# Shaping a helical minibinder against a CopG family regulator

How do you cover a surface where greasy side chains sit among lysines, an arginine and glutamates? A binder has to bury the hydrocarbon while leaving each charge either water or a partner. That was the problem posed by this largely helical site on a CopG family transcriptional regulator from Nostocaceae. All structures and outcomes here were predicted by a model, not measured, and real binding may differ.

The target sequence: MQSKFFVSVKEKEKIFCTELVKHGVKYETAIKAARILASGQPDELLTVDEIIIVKEACEKWSVQKKRIKRLKSLIEDLA

The starting binder, 89 residues long: MSKKELDEFLIGLVDSAISIIEIFIEYVEEYGLEDMLEYTIRQLKRLIRELEKVMNSEEFSKIEEKLMELVKEMLEDYLKLIEEELEEE

The two are predicted to dock like this:
């Protein structure tokens, strides 16, 4: 039976990668981080390098997400 | 251009840039990284040119100019990110 109730690992990778690139993460880094995030592995099973990749990507994502939100709010307020 | 028209235009540019990124991710495996990066660069440059055209078409208030410059800066950040990806590979 195909799992229609859960997003596949490949679909999660695509969603995460898309979100990361949309928020200013380089595609090469985004795909690596997305694979780690989609795997669902707990942090204690990740290598130091994998933790660094994910943290860097998520930090950049968070900063850019705030910039986009503020920009849209300013457009609505100043309009 | 009215205040409402400018707002819709600027929101539309941001949404278009986001859509261009979504298309890149959707098709990069099918068409290859280099070709999709080049396509994405062309589309982002087109959005920047459209914004510059509006910025030069009439006088805007200082607040409107700052808002358009912020959107331009955001589009240029996306372009730089994609261009760096092509240059490193």
């Amino acid at each position: 039976m195909q799992s229609k109730f859960f997003v596949s690992v490949k679909e999660k990778e695509k969603i995460f990668c898309t979100e990361l690139v949309k928020h200013g993460v380089k595609y090469e880094t985004a795909i690596k981080a997305a694979r780690i995030l989609a795997s669902g592995q707990p942090d204690e099973l990740l290598t130091v390098d994998e933790i660094i990749i994910v943290k860097e990507a998520c930090e950049k994502w968070s900063v850019q997400k705030k910039r986009i939100k503020r920009l849209k709010s300013l457009i609505e307020d100043l309009a | 251009m009215s205040k409402k028209e400018l707002d819709e235009f600027l929101i539309g540019l941001v949404d278009s840039a986001i859509s261009i990124i979504e298309i890149f991710i959707e098709y990069v495996e099918e068409y290859g990284l280099e070709d999709m990066l080049e396509y994405t660069i062309r589309q982002l440059k087109r959005l920047i040119r459209e914004l510059e055209k509006v910025m030069n078409s009439e006088e805007f208030s200082k607040i409107e100019e700052k808002l358009m410059e912020l959107v331009k800066e955001m589009l240029e950040d996306y372009l730089k990110l994609i261009e760096e990806e092509l240059e490193e590979e």

Every mutation was in the binder, and each mutant was compared with the baseline, the best design up to that point.

## D7→K

D7→K was predicted to strengthen binding greatly. In the binder's first helix, the aspartate had rested against target I75 and A79. Lysine lay against target I75 and L78 and hydrogen-bonded to the backbone of E76 and L78. Removing a negative charge near the target's E76 and chain end may have helped. This mutant became the baseline.

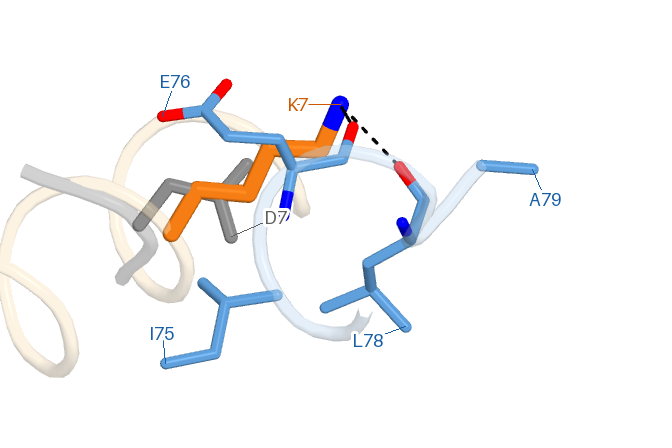
D7→K beside target I75, E76, L78 and A79, with the old side chain gray, the new one orange and target residues blue. Each close-up shows one of several predicted models, with close polar atoms joined by dashes; the discussion ignores those that don't recur across predictions.

## I82→F

I82→F scored below the baseline. This third-helix position had no lasting contact, and phenylalanine reached target V21. But binder K7 lost its hydrogen bond to target L78, and binder M74 left target R67. Fitting the ring in may have disturbed the wider interface.

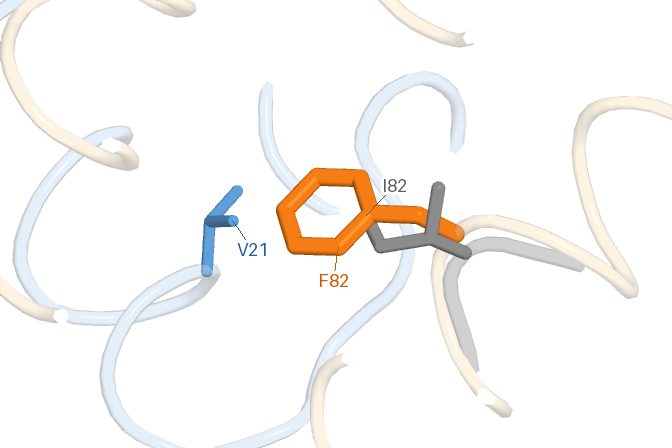
I82→F with target V21.

## K3→Y

With K3→Y, the design was predicted to bind far worse. The lysine, at the start of the first helix, had touched target A79. The mutant could not be placed reliably on the target, so no contacts explained the loss.

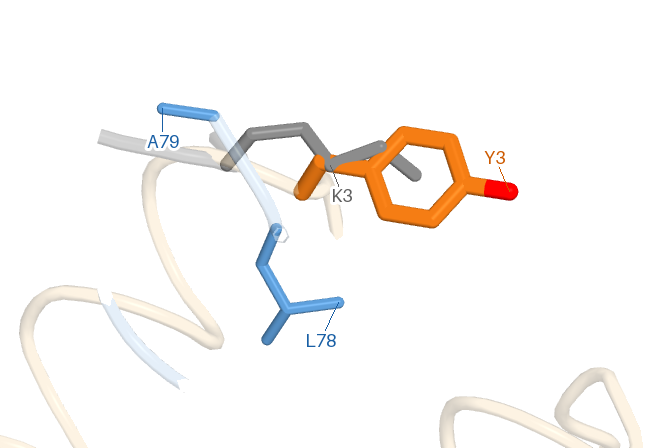
K3→Y near target L78 and A79.

## L10→V + I25→L + Y78→V

L10→V + I25→L + Y78→V underperformed badly in silico. Binder L10 had met target I75, while binder I25 covered target T18, V21 and Y27. Binder Y78 had hydrogen-bonded to the target's Q64 and K22 backbone. No trustworthy arrangement of the complex emerged, and the blame could not be assigned to one mutation.

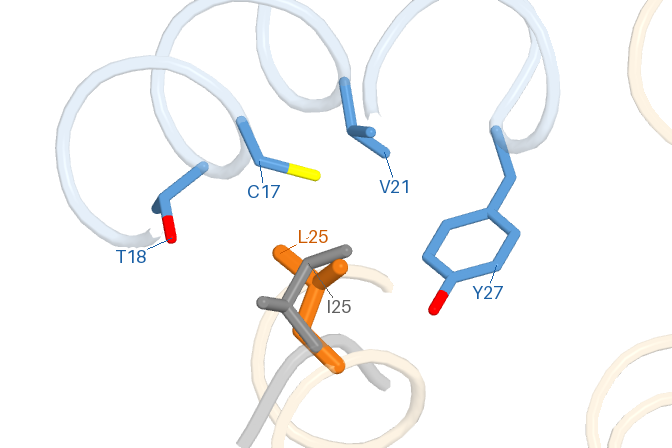
I25→L among target C17, T18, V21 and Y27.

## V28→I + I63→A + E85→D

V28→I + I63→A + E85→D scored about level with the baseline and was not kept. Binder I28 still met target Y27, and the alanine gave up only a glancing touch on target L78. The shorter acid at 85 preserved the hydrogen bonds to the backbone of target Y27 and E28, though it sat near E28's negative charge.

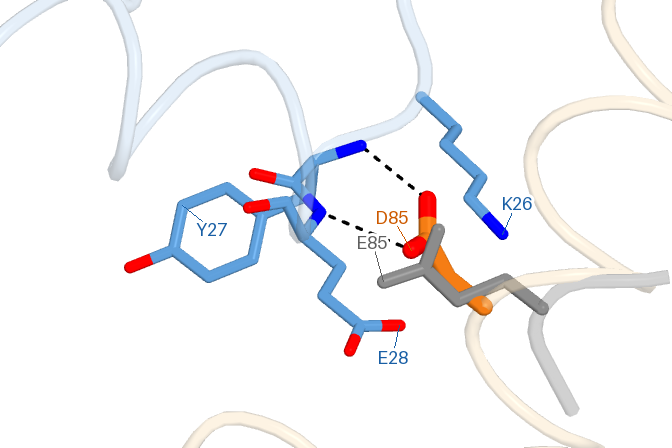
E85→D beside target K26, Y27 and E28.

## L33→V + L81→H + E88→P

L33→V + L81→H + E88→P was computed to be strongly unfavorable. Valine, in the second helix, kept the contact with target Y27. Histidine only grazed target G24 and K26, where leucine had packed, and proline removed a salt bridge to K26. The third helix plausibly lost its hold on this target loop, though no mutation was tested alone.

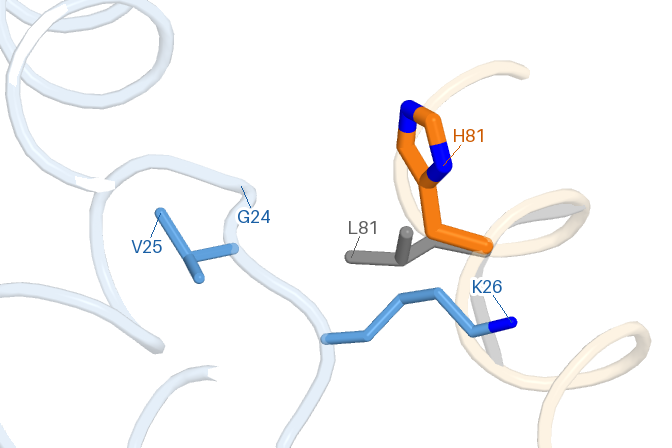
L81→H at target G24, V25 and K26.

## Y78→L

Y78→L was predicted to weaken binding sharply. In the third helix, tyrosine had leaned on target K22 and hydrogen-bonded to its backbone and to target Q64. Leucine merely brushed target V21 and K22, and the binder shifted. It probably lacked both the reach and the polar tip this spot called for.

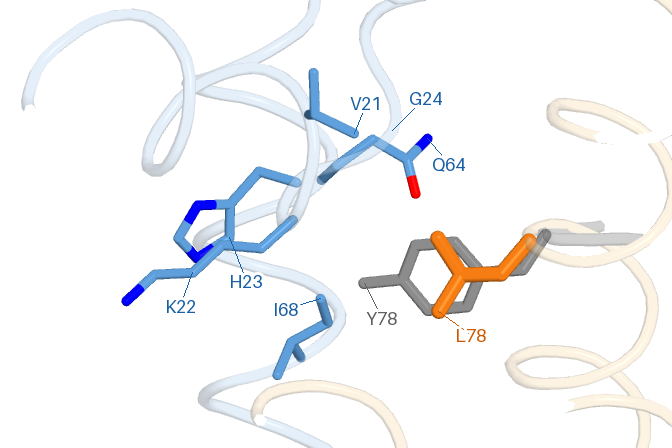
Y78→L amid target V21, K22, G24, Q64 and I68.

## V28→P

V28→P scored far below the baseline. Valine had sat against target Y27, which proline hardly reached. Proline also lacks the amide hydrogen that helical hydrogen bonding uses, so it may have distorted the end of the first helix.

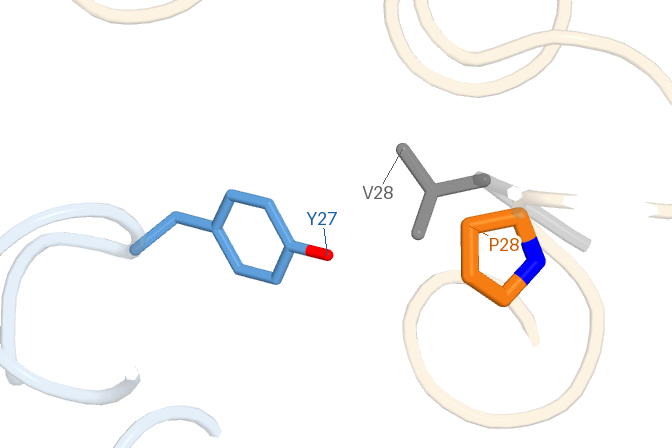
V28→P next to target Y27.

## I25→V + M74→L

The I25→V + M74→L mutant was predicted to bind better. The smaller valine kept target T18 and V21 but exchanged Y27 for K14. In the third helix, leucine retained methionine's contact with target R67 and added I68. A closer hydrophobic fit seemed likely, though either mutation could have been responsible. Both entered the baseline.

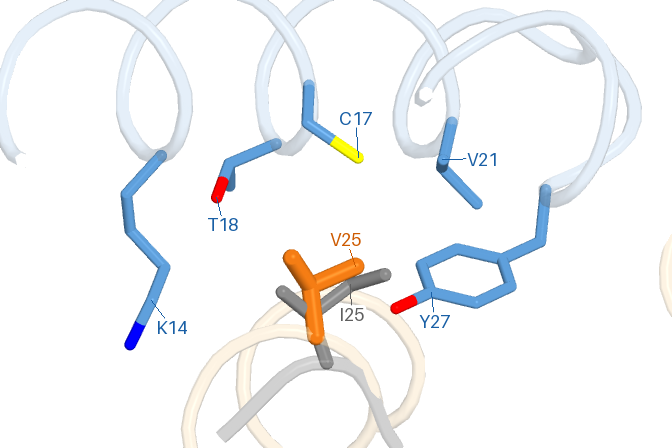
I25→V among target K14, T18, V21 and Y27.

## E26→H

E26→H left predicted binding essentially unchanged and was set aside. Both side chains only skimmed target K14, suggesting that this first-helix position contributed little.

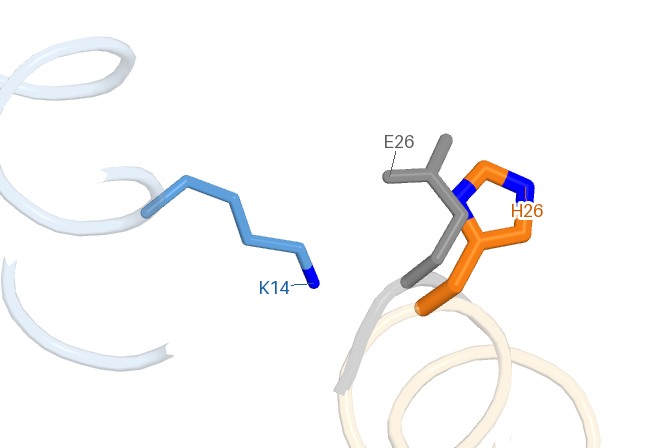
E26→H with target K14.

## Y78→F

Y78→F underperformed the baseline in silico. The ring still lay on target K22, but without the hydroxyl its hydrogen bond to that residue's backbone was gone. Binder I18 also lost target I68. Taken with the larger drop for leucine on an earlier baseline, this suggested that ring and hydroxyl both mattered.

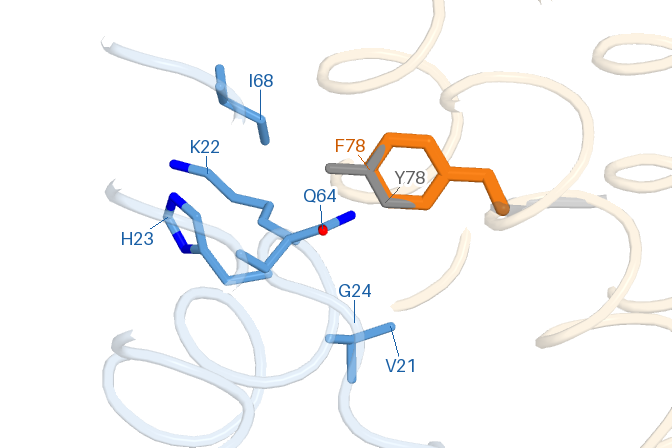
Y78→F amid target V21, K22, G24, Q64 and I68.

## E26→R + L74→F

E26→R + L74→F was computed to be roughly neutral, and the baseline stood. Arginine, like glutamate, scarcely met target K14. Phenylalanine kept target R67 and I68 and added L71, but binder L70 lost its own contact with L71, so the two effects may have cancelled.

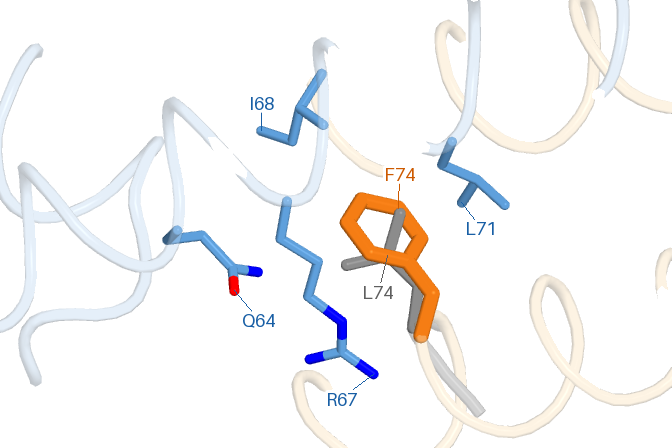
L74→F against target Q64, R67, I68 and L71.

## L67→I + L81→R

L67→I + L81→R performed much like the baseline in silico and was not adopted. Isoleucine, in the third helix, held target L74 and L78 and gained I75. Arginine hydrogen-bonded to the backbone of target G24, but gave up target V25 and K26 and approached the positive charge of target K60. Gains and costs perhaps balanced.

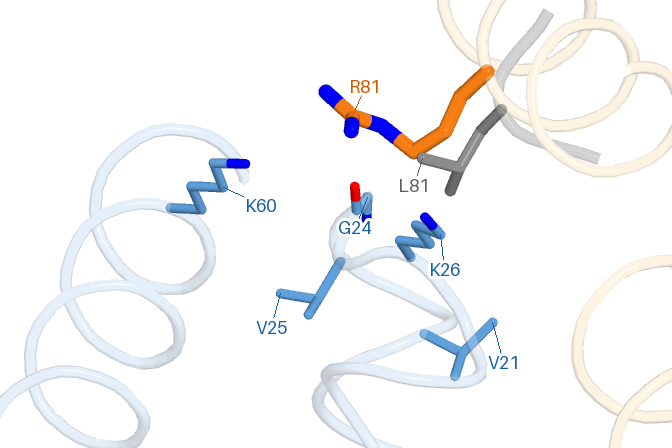
L81→R near target G24, V25, K26 and K60.

## K7→Q + I11→R

For K7→Q + I11→R, predicted binding stayed about the same, and neither mutation was carried forward. Glutamine hydrogen-bonded to the target backbone at I75 and E76, where lysine had used E76 and L78. Arginine traded isoleucine's packing on target K72 and I75 for a salt bridge to E76. Meanwhile binder D15 lost its bridge to target K72, possibly offsetting the new one.

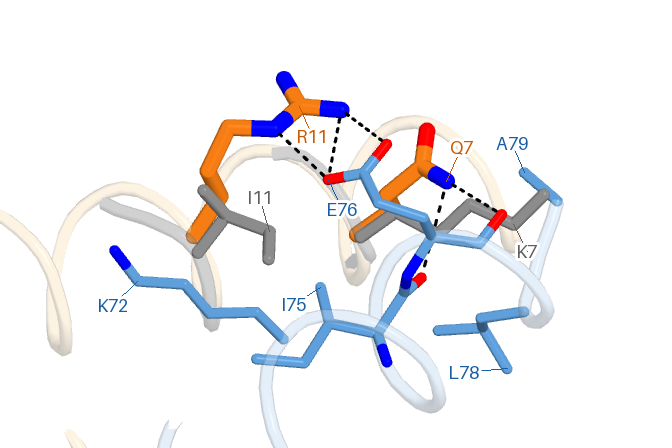
K7→Q + I11→R beside target K72, I75, E76, L78 and A79.

## L6→T

L6→T scored on a par with the baseline, which kept its leucine. Threonine touched target L78 just as leucine had, so this first-helix position appeared to tolerate a smaller, more polar residue.

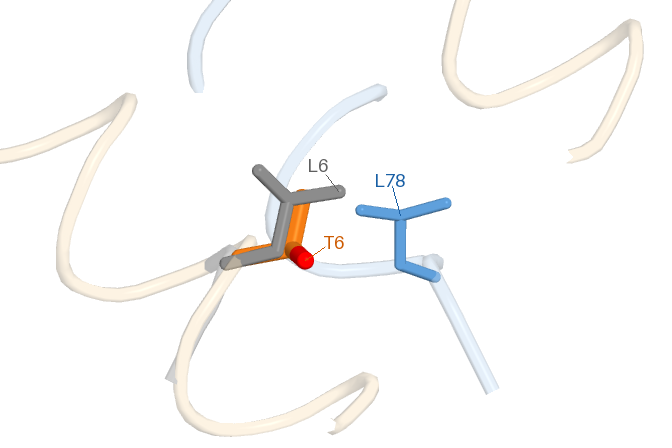
L6→T with target L78.

## K3→D + K7→A + F24→L

K3→D + K7→A + F24→L outperformed the baseline in silico, and all three were kept. Aspartate stayed on target L78 but lost A79, alanine retained only target I75, and leucine took over the ring's contact with target Y27. Both lysines' hydrogen bonds to the target backbone disappeared, so the contacts did not readily explain the gain, and no single mutation could be credited. The result did fit the idea that losing the acid at position 7 mattered more than gaining lysine.

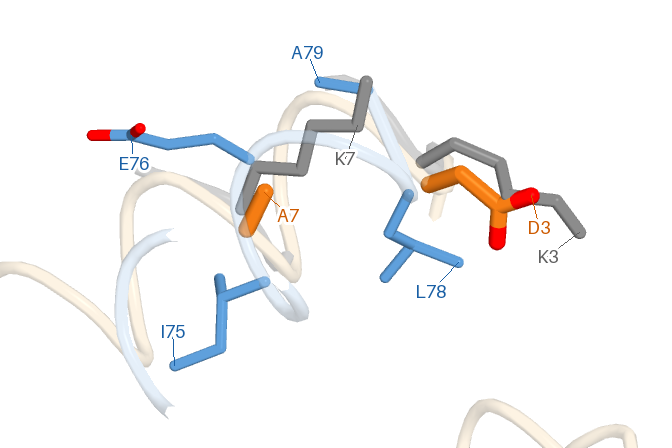
K3→D + K7→A near target I75, E76, L78 and A79.

## K3→D + D7→A + F24→L + I25→V + M74→L

These five net mutations gave the best design, which was predicted to bind far better than the start and had a confidently modelled interface.

Its sequence: MSDKELAEFLIGLVDSAISIIEILVEYVEEYGLEDMLEYTIRQLKRLIRELEKVMNSEEFSKIEEKLMELVKELLEDYLKLIEEELEEE

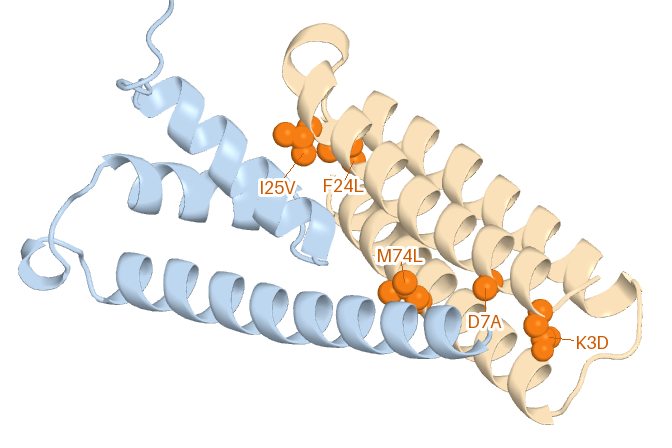
The whole final complex, with the target pale blue, the binder pale orange and side chains that differ from the start as orange spheres.

So what did this target want? The predictions favored an aliphatic face on the binder's first and third helices. Binder A7, L10, I11, L67, V71 and L74 lined the target helix bearing I68, L71, I75 and L78. Binder I21 and V25 covered target V21, while binder L24, V28 and L33 gathered around target Y27.

Among polar contacts, the clearest preference was for tyrosine at binder position 78, hydrogen-bonded to the backbone of target K22. Either acid at binder position 85 could engage the backbone of target Y27 and E28. Binder D15, E22, D77 and E88 paired with target K72, K22, R67 and K26 respectively, although none was mutated alone. Binder positions 6 and 26 were forgiving.

The predictions argued against aspartate at binder position 7, tyrosine at 3, phenylalanine at 82, proline at 28, and loosening the contacts of 81 and 88 together. They favored compact hydrophobic side chains on intact helices, with acids placed to meet the target's positive charges.